User: A phenylalanine on a strand of the archaeal 50S ribosomal protein L24e sits in the middle of the site my minibinder is modelled against. How does the starting design meet this target?

Target sequence: MPKCTFCGNELTKGTGKMFVHTSGKIDFFCSSKCEKNMLELKRKPLNVRWTQEYRREHKKGINIEAKAESGTEQKAQPKSSGGKK

Starting design: PSLEELYKEMMNSPDLSAKEKKNVEKVYKMLKNFSDKARRTVMRYMRLYLDYAKGEPDSEEARRFFGKAKISLYPYVNKDGEPYVVIEFKNQ

Predicted structure:
């Protein structure tokens, strides 16, 4: 099953839109929201927080940070890292 | 077969409604400004659309991809005047 070109979620079988560009490039969209974001607003998936491409790139950074484990960060209170731990 | 031949076949088909044929006509006119690659791609889906309307889909993979959804073919132009051909799947 194809994935939405903008958000990256899989299309539900039997629903969705396929857009053919003048060049022959094909885009798939799961919803009008994704369609408008890409074709009207000209947004890039990597720059939009709710897309899988954005989440994947930022999860990679989180995984790298956790794996690297710096041990001692700034002497700031535990809350300095977003107040989490 | 050429794009013109496929277009004429679709316009003469009893399996497409008047509204569907109007959309095919609009797509055909729009395709004159598309690349050769784009025209060949759209022709493939126009053939599939027609075969689906007849109940004779081209391949098992096409039926697995589209399932039993109704297929629509129509033009779209965005705010910047950029043209597209749209193939839409709607659940039955």
């Amino acid at each position: 099953m194809p994935k939405c070109t903008f958000c990256g979620n899989e299309l539900t079988k039997g629903t969705g839109k396929m857009f053919v560009h003048t060049s022959g490039k094909i885009d798939f969209f799961c919803s009008s929201k994704c369609e408008k974001n890409m074709l009207e607003l000209k947004r890039k998936p990597l720059n939009v927080r709710w897309t899988q491409e954005y989440r994947r790139e930022h999860k990679k950074g989180i995984n790298i940070e956790a794996k690297a484990e710096s041990g001692t960060e700034q002497k700031a209170q535990p809350k300095s890292s977003g107040g989490k731990k | 077969p050429s794009l013109e031949e496929l277009y004429k076949e679709m316009m003469n088909s009893p399996d497409l409604s008047a509204k569907e044929k109007k959309n095919v006509e609009k797509v055909y006119k729009m395709l004159k400004n598309f690349s050769d690659k784009a025209r060949r791609t759209v022709m493939r889906y126009m053939r599939l659309y027609l075969d689906y309307a007849k109940g004779e889909p081209d391949s098992e993979e096409a039926r697995r991809f589209f399932g039993k959804a109704k297929i629509s073919l129509y033009p779209y132009v965005n705010k910047d005047g950029e043209p597209y051909v749209v193939i839409e799947f709607k659940n039955q």

Reply: All structures and binding changes here are predictions, not measurements. The binder's second strand pairs with the target through backbone hydrogen bonds to Gly14, Gly16, Met18 and Val20. That phenylalanine, target Phe19, is covered by binder Tyr76, Tyr84 and Val86. The binder's third helix lies across target Met18 and Val20, and its loops reach target Thr22, Glu40 and Lys42.

User: Would mutating binder tyrosine 49 to serine give a candidate that binds better or worse than the starting design?

Reply: Better, by prediction, so the mutation is carried forward. Neither residue makes steady target contact from this spot in the third helix. Elsewhere, binder Phe89 trades target Gly14 for Met18, and binder Thr41 stops packing against target Val20 and Ile26. These shifts do not clearly explain the gain.

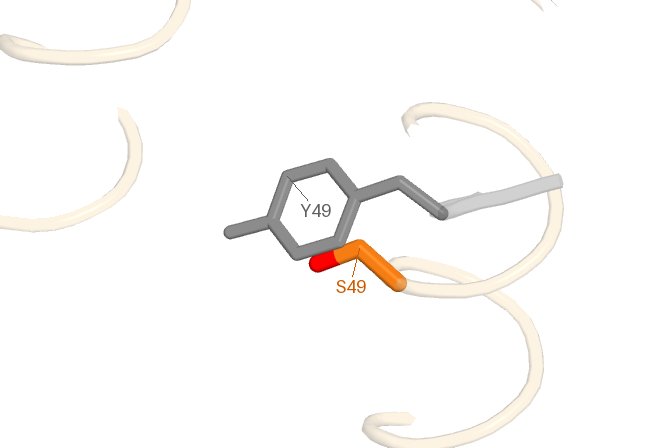
Tyrosine 49 (gray) to serine (orange), with no target residue, otherwise shown in blue, near enough to draw. Dashes in these pictures mark polar contacts in a single prediction; a bond that most other predictions lack is treated as absent in the text.

User: With Ser49 in place, is lysine 37 to arginine harmful or helpful?

Reply: It is predicted to be roughly neutral, so Lys37 stays. Either side chain rests against target Gly24 from the third helix, and both are long and positively charged, which probably makes them interchangeable here.

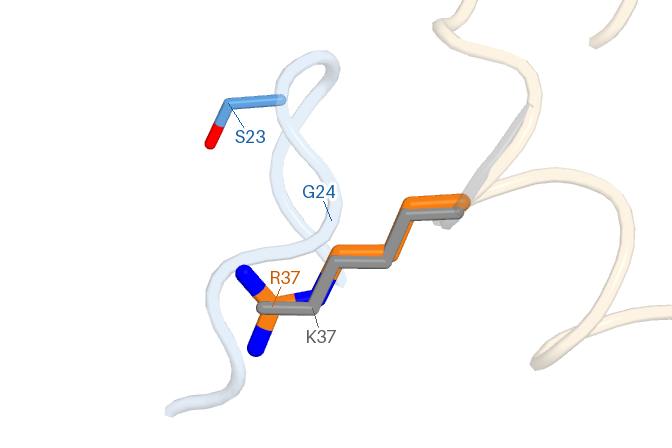
Binder lysine 37 to arginine, beside target Ser23 and Gly24.

User: What does lysine 8 to arginine do to affinity?

Reply: It leaves the computed affinity about the same and is not kept. This position in the binder's first helix has no lasting contact with the target before or after.

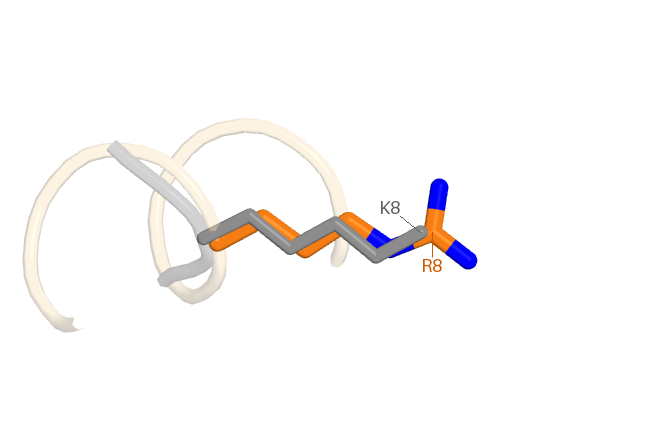
Binder lysine 8 to arginine, with no target residue close enough to show.

User: Does the lysine 90 to tyrosine candidate gain or lose affinity against the best design so far?

Reply: It loses predicted affinity, so Lys90 remains. At the end of the binder's second strand, lysine only grazes target Gly14 in the best design so far, whereas tyrosine forms a backbone hydrogen bond with it. That does not explain the loss, but it shows that an added bond need not improve a design.

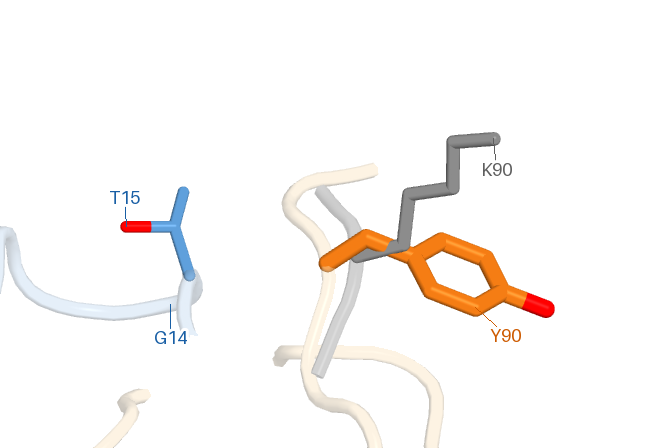
Binder lysine 90 to tyrosine, near target Gly14 and Thr15.

User: Briefly, how does glutamate 88 to glutamine change binding?

Reply: Modelled binding stays much as it is, and Glu88 is retained. Both residues lie against target Lys17 from the second strand, and in this candidate binder Tyr74 gains a hydrogen bond to that lysine. The negative charge seems dispensable, though the new bond could be compensating.

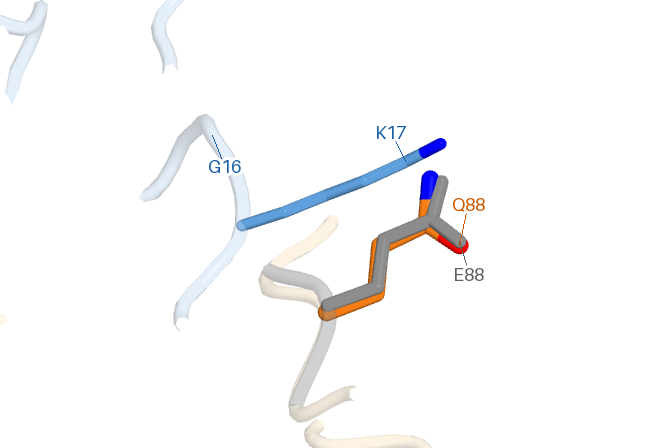
Binder glutamate 88 to glutamine, with target Gly16 and Lys17.

User: Does aspartate 58 to tyrosine enhance affinity over the best design so far?

Reply: Yes, predicted affinity is enhanced, and Tyr58 is carried forward with Ser49. Neither aspartate nor tyrosine touches the target steadily from this loop, although binder Phe89 regains its packing against target Gly14. An indirect effect on the binder's shape or placement is possible, but the contacts leave the cause open.

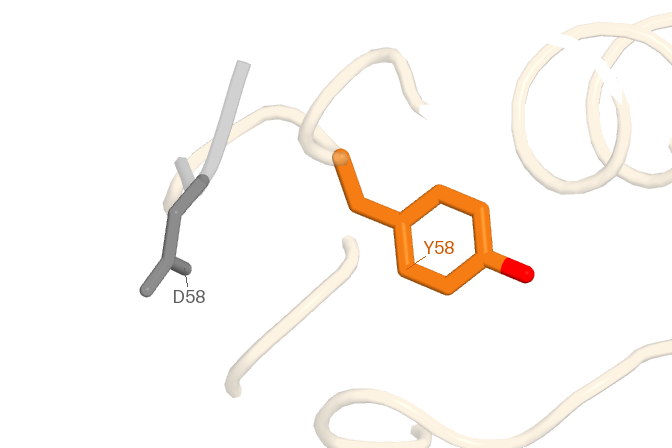
Binder aspartate 58 to tyrosine, with the old binder laid onto the new pose and no target residue near enough to draw.

User: Would the alanine 38 to phenylalanine candidate bind better or worse?

Reply: Far worse, according to the prediction, and it is dropped. Alanine, in the third helix, sits lightly against the target stretch from Val20 to Gly24. Phenylalanine presses on target Val20, His21 and Thr22, and binder Thr41 and Tyr84 also pick up Val20. However, binder Ser35 loses hydrogen bonds to the backbone of target Thr22 and Ser23, and binder Phe34 loses target His21. The large ring probably wedges the neighboring binder loop away from the target.

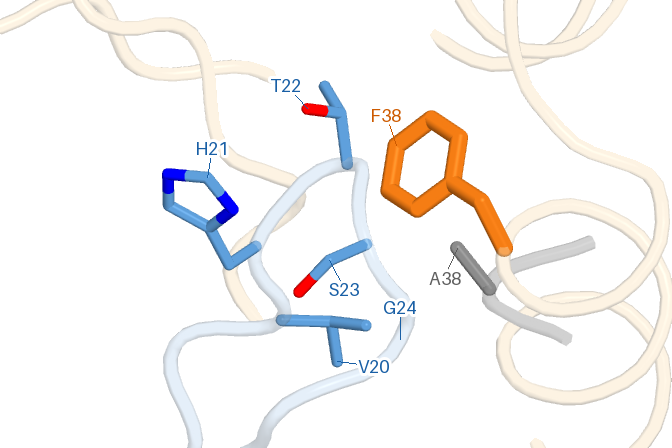
Binder alanine 38 to phenylalanine, with target Val20, His21, Thr22, Ser23 and Gly24.

User: Does lysine 79 to arginine help or harm the complex?

Reply: Neither, in the model, so Lys79 stays. This loop residue already packs against target Glu40 and hydrogen-bonds to it through the binder backbone. Arginine keeps both contacts and adds a salt bridge, which may be worth little because water competes for surface charges.

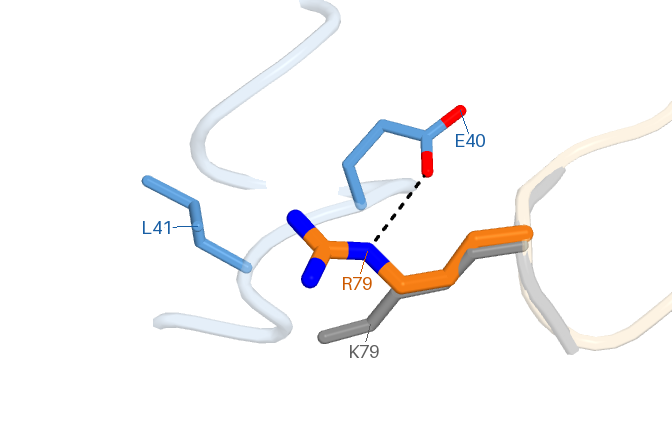
Binder lysine 79 to arginine, next to target Glu40 and Leu41.

User: What happens to affinity with phenylalanine 65 to methionine?

Reply: It is expected to hold level, and the mutation is not adopted. Both side chains reach target Pro2 from the fourth helix, while elsewhere binder Lys79 gains a hydrogen bond to the backbone of target Glu40. A flexible nonpolar chain apparently covers the proline about as well as a ring.

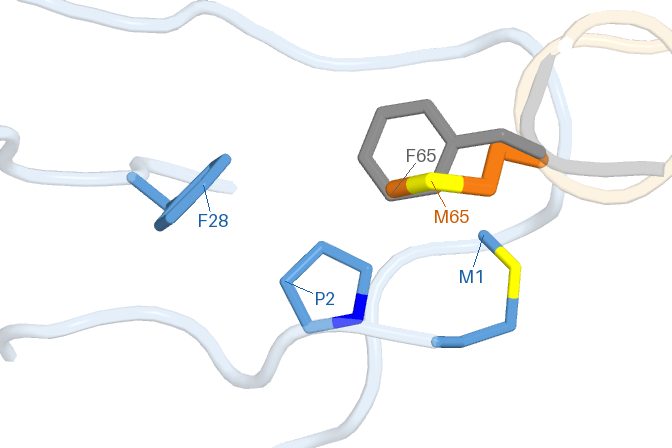
Binder phenylalanine 65 to methionine, with target Met1, Pro2 and Phe28.

User: Is affinity gained or lost with asparagine 78 to serine?

Reply: Predicted affinity is conserved, and Asn78 stays. From the first strand, asparagine hydrogen-bonds to the backbone of target Leu39, while the shorter serine has no steady contact. Binder Tyr76 and Lys79 also lose their hold on target Glu40, which suggests that this polar cluster contributes little overall.

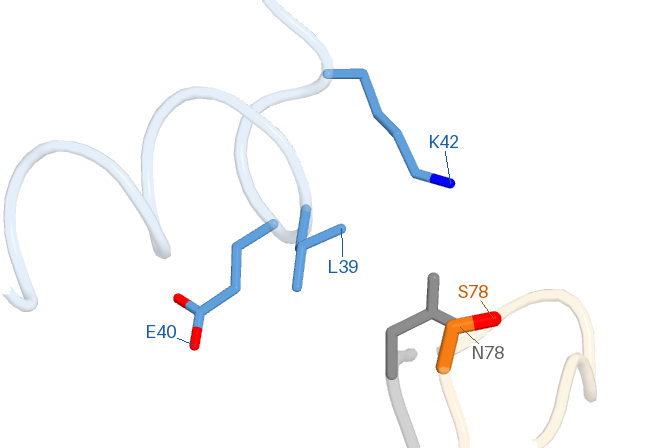
Binder asparagine 78 to serine, near target Leu39, Glu40 and Lys42.

User: How does phenylalanine 89 to tyrosine affect binding?

Reply: It erodes predicted binding, so Phe89 is retained. In the second strand, phenylalanine packs against target Gly14, Thr15 and Met18 and shares a backbone hydrogen bond with Gly16. Tyrosine keeps all this and adds packing against target Gly16 and Lys17, while binder Phe66 reaches Met18. The contacts offer no clear cause, though partly burying a hydroxyl without a partner could be costly.

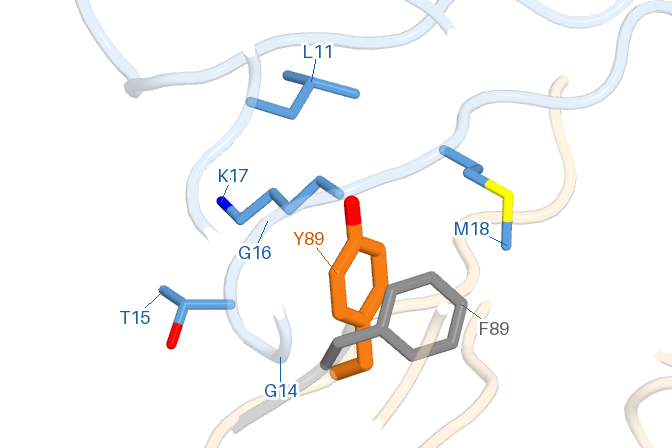
Binder phenylalanine 89 to tyrosine, with target Leu11 and Gly14 through Met18.

User: Does the phenylalanine 66 to isoleucine candidate show enhanced affinity?

Reply: No, its computed affinity is comparable, and it is set aside. Either residue just brushes target Lys13 and Gly14 from the fourth helix. Binder Phe65 gains packing against target Met1 and Met18 and a backbone hydrogen bond with Gly14, while binder Asn91 loses its own to Gly14. These changes may offset one another.

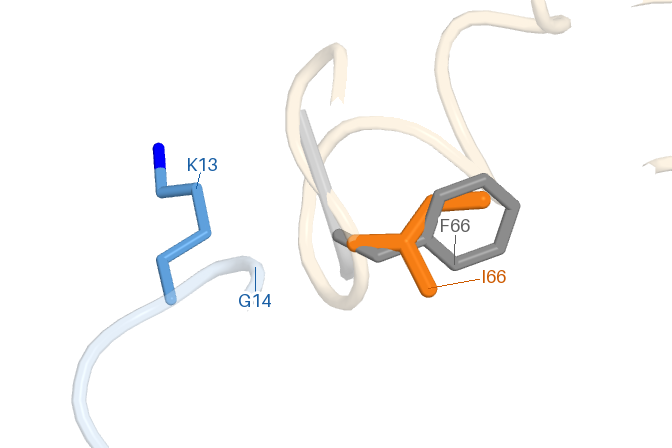
Binder phenylalanine 66 to isoleucine, beside target Lys13 and Gly14.

User: Would the isoleucine 87 to phenylalanine candidate bind the target better or worse than the best design so far?

Reply: Binding is predicted to be about the same, so Ile87 remains. Both residues pack against target Met18 and pair with its backbone from the second strand. The ring also reaches target Val20, and binder Tyr74 and Phe89 gain contacts with target Lys17. There appears to be room for bulk here, but no reward for it.

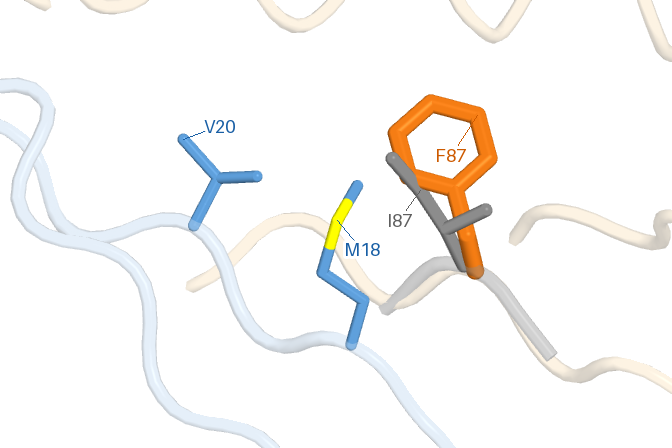
Binder isoleucine 87 to phenylalanine, with target Met18 and Val20.

User: Is tyrosine 45 to leucine helpful or harmful?

Reply: Harmful in the prediction, so Tyr45 stays. Both side chains meet target Met18 from the third helix. With leucine, binder Phe66 gains target Met18 and binder Phe89 gains target Gly16 and Lys17, while binder Val86 loses Lys17. Aromatic rings often sit favorably against methionine's sulfur, so leucine may be a poorer partner, though the surrounding rearrangement could also matter.

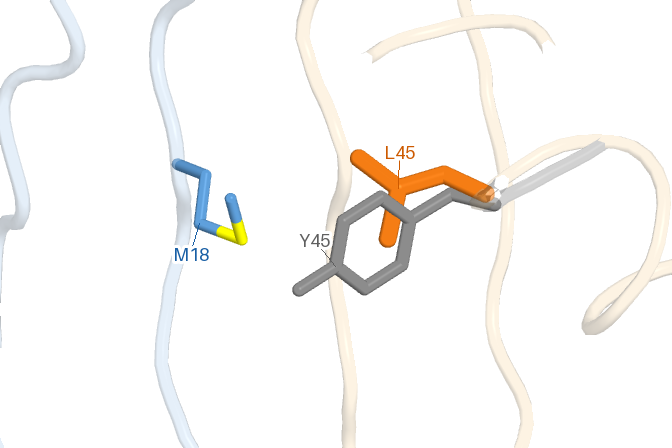
Binder tyrosine 45 to leucine, beside target Met18.

User: What does tyrosine 76 to phenylalanine do to affinity?

Reply: It leaves modelled affinity essentially alone and is not carried forward. This first-strand residue loses its hydrogen bond to target Glu40 along with its hydroxyl, but the ring still lies against target Phe19. The bond therefore looks expendable.

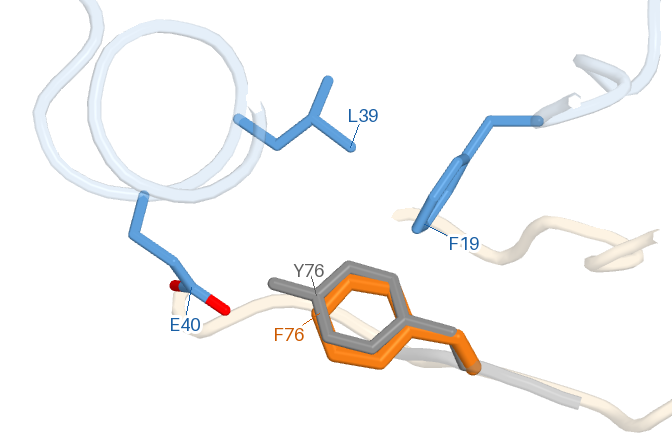
Binder tyrosine 76 to phenylalanine, with target Phe19, Leu39 and Glu40.

User: Does the tyrosine 76 to asparagine candidate gain or lose affinity?

Reply: It is predicted to lose affinity, so Tyr76 is kept. Asparagine holds neither target Phe19 nor Glu40. Binder Asn78 and Lys79 also lose hydrogen bonds to target Leu39 and Glu40, and binder Glu82 loses its salt bridge with target Lys42. Since phenylalanine is tolerated here, the ring is probably what matters, covering Phe19 and perhaps steadying the nearby loop.

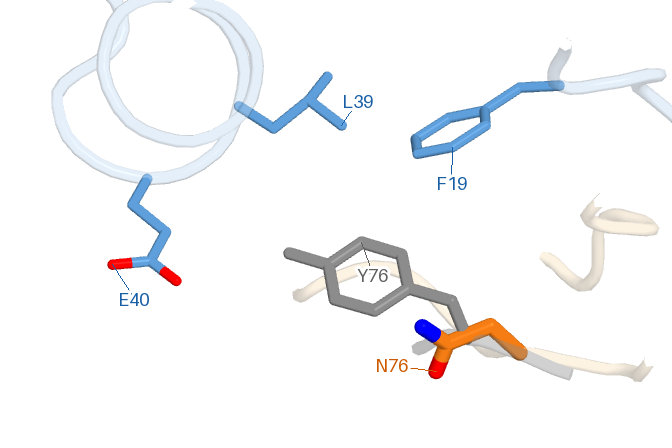
Binder tyrosine 76 to asparagine, with target Phe19, Leu39 and Glu40.

User: Which design is best overall?

Reply: The one combining tyrosine 49 to serine with aspartate 58 to tyrosine. It is predicted to bind better than the starting design, and its interface is modelled with confidence.

Final design: PSLEELYKEMMNSPDLSAKEKKNVEKVYKMLKNFSDKARRTVMRYMRLSLDYAKGEPYSEEARRFFGKAKISLYPYVNKDGEPYVVIEFKNQ

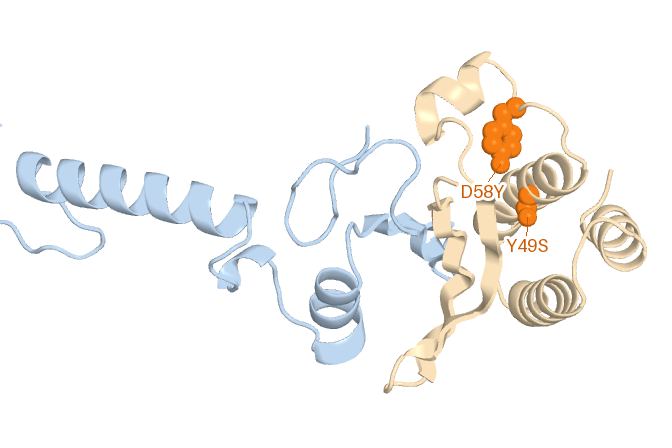
The final complex, with the target pale blue, the binder pale orange, and binder Ser49 and Tyr58 as orange spheres.

User: What does this target want from a binder?

Reply: The predictions favor a binder strand, Val85 through Phe89, that pairs with the target's backbone and is flanked by nonpolar packing. On the binder, they favor an aromatic ring at 76 against target Phe19, tyrosine over leucine at 45 against target Met18, and phenylalanine over tyrosine at 89. Position 38 does far better small, probably so that binder Ser35 can bond to target Thr22 and Ser23. Positions 65 and 87 accept either nonpolar residue tried. Ser49 and Tyr58 are favored without steady target contact, so positions outside the interface deserve attention too.

The predictions argue against a bulky ring at 38, a small polar residue at 76, leucine at 45, and tyrosine at 89 or 90. Adjusting polar contacts around target Glu40 or Lys17 makes little difference, and extra contacts alone are no assurance of stronger predicted binding.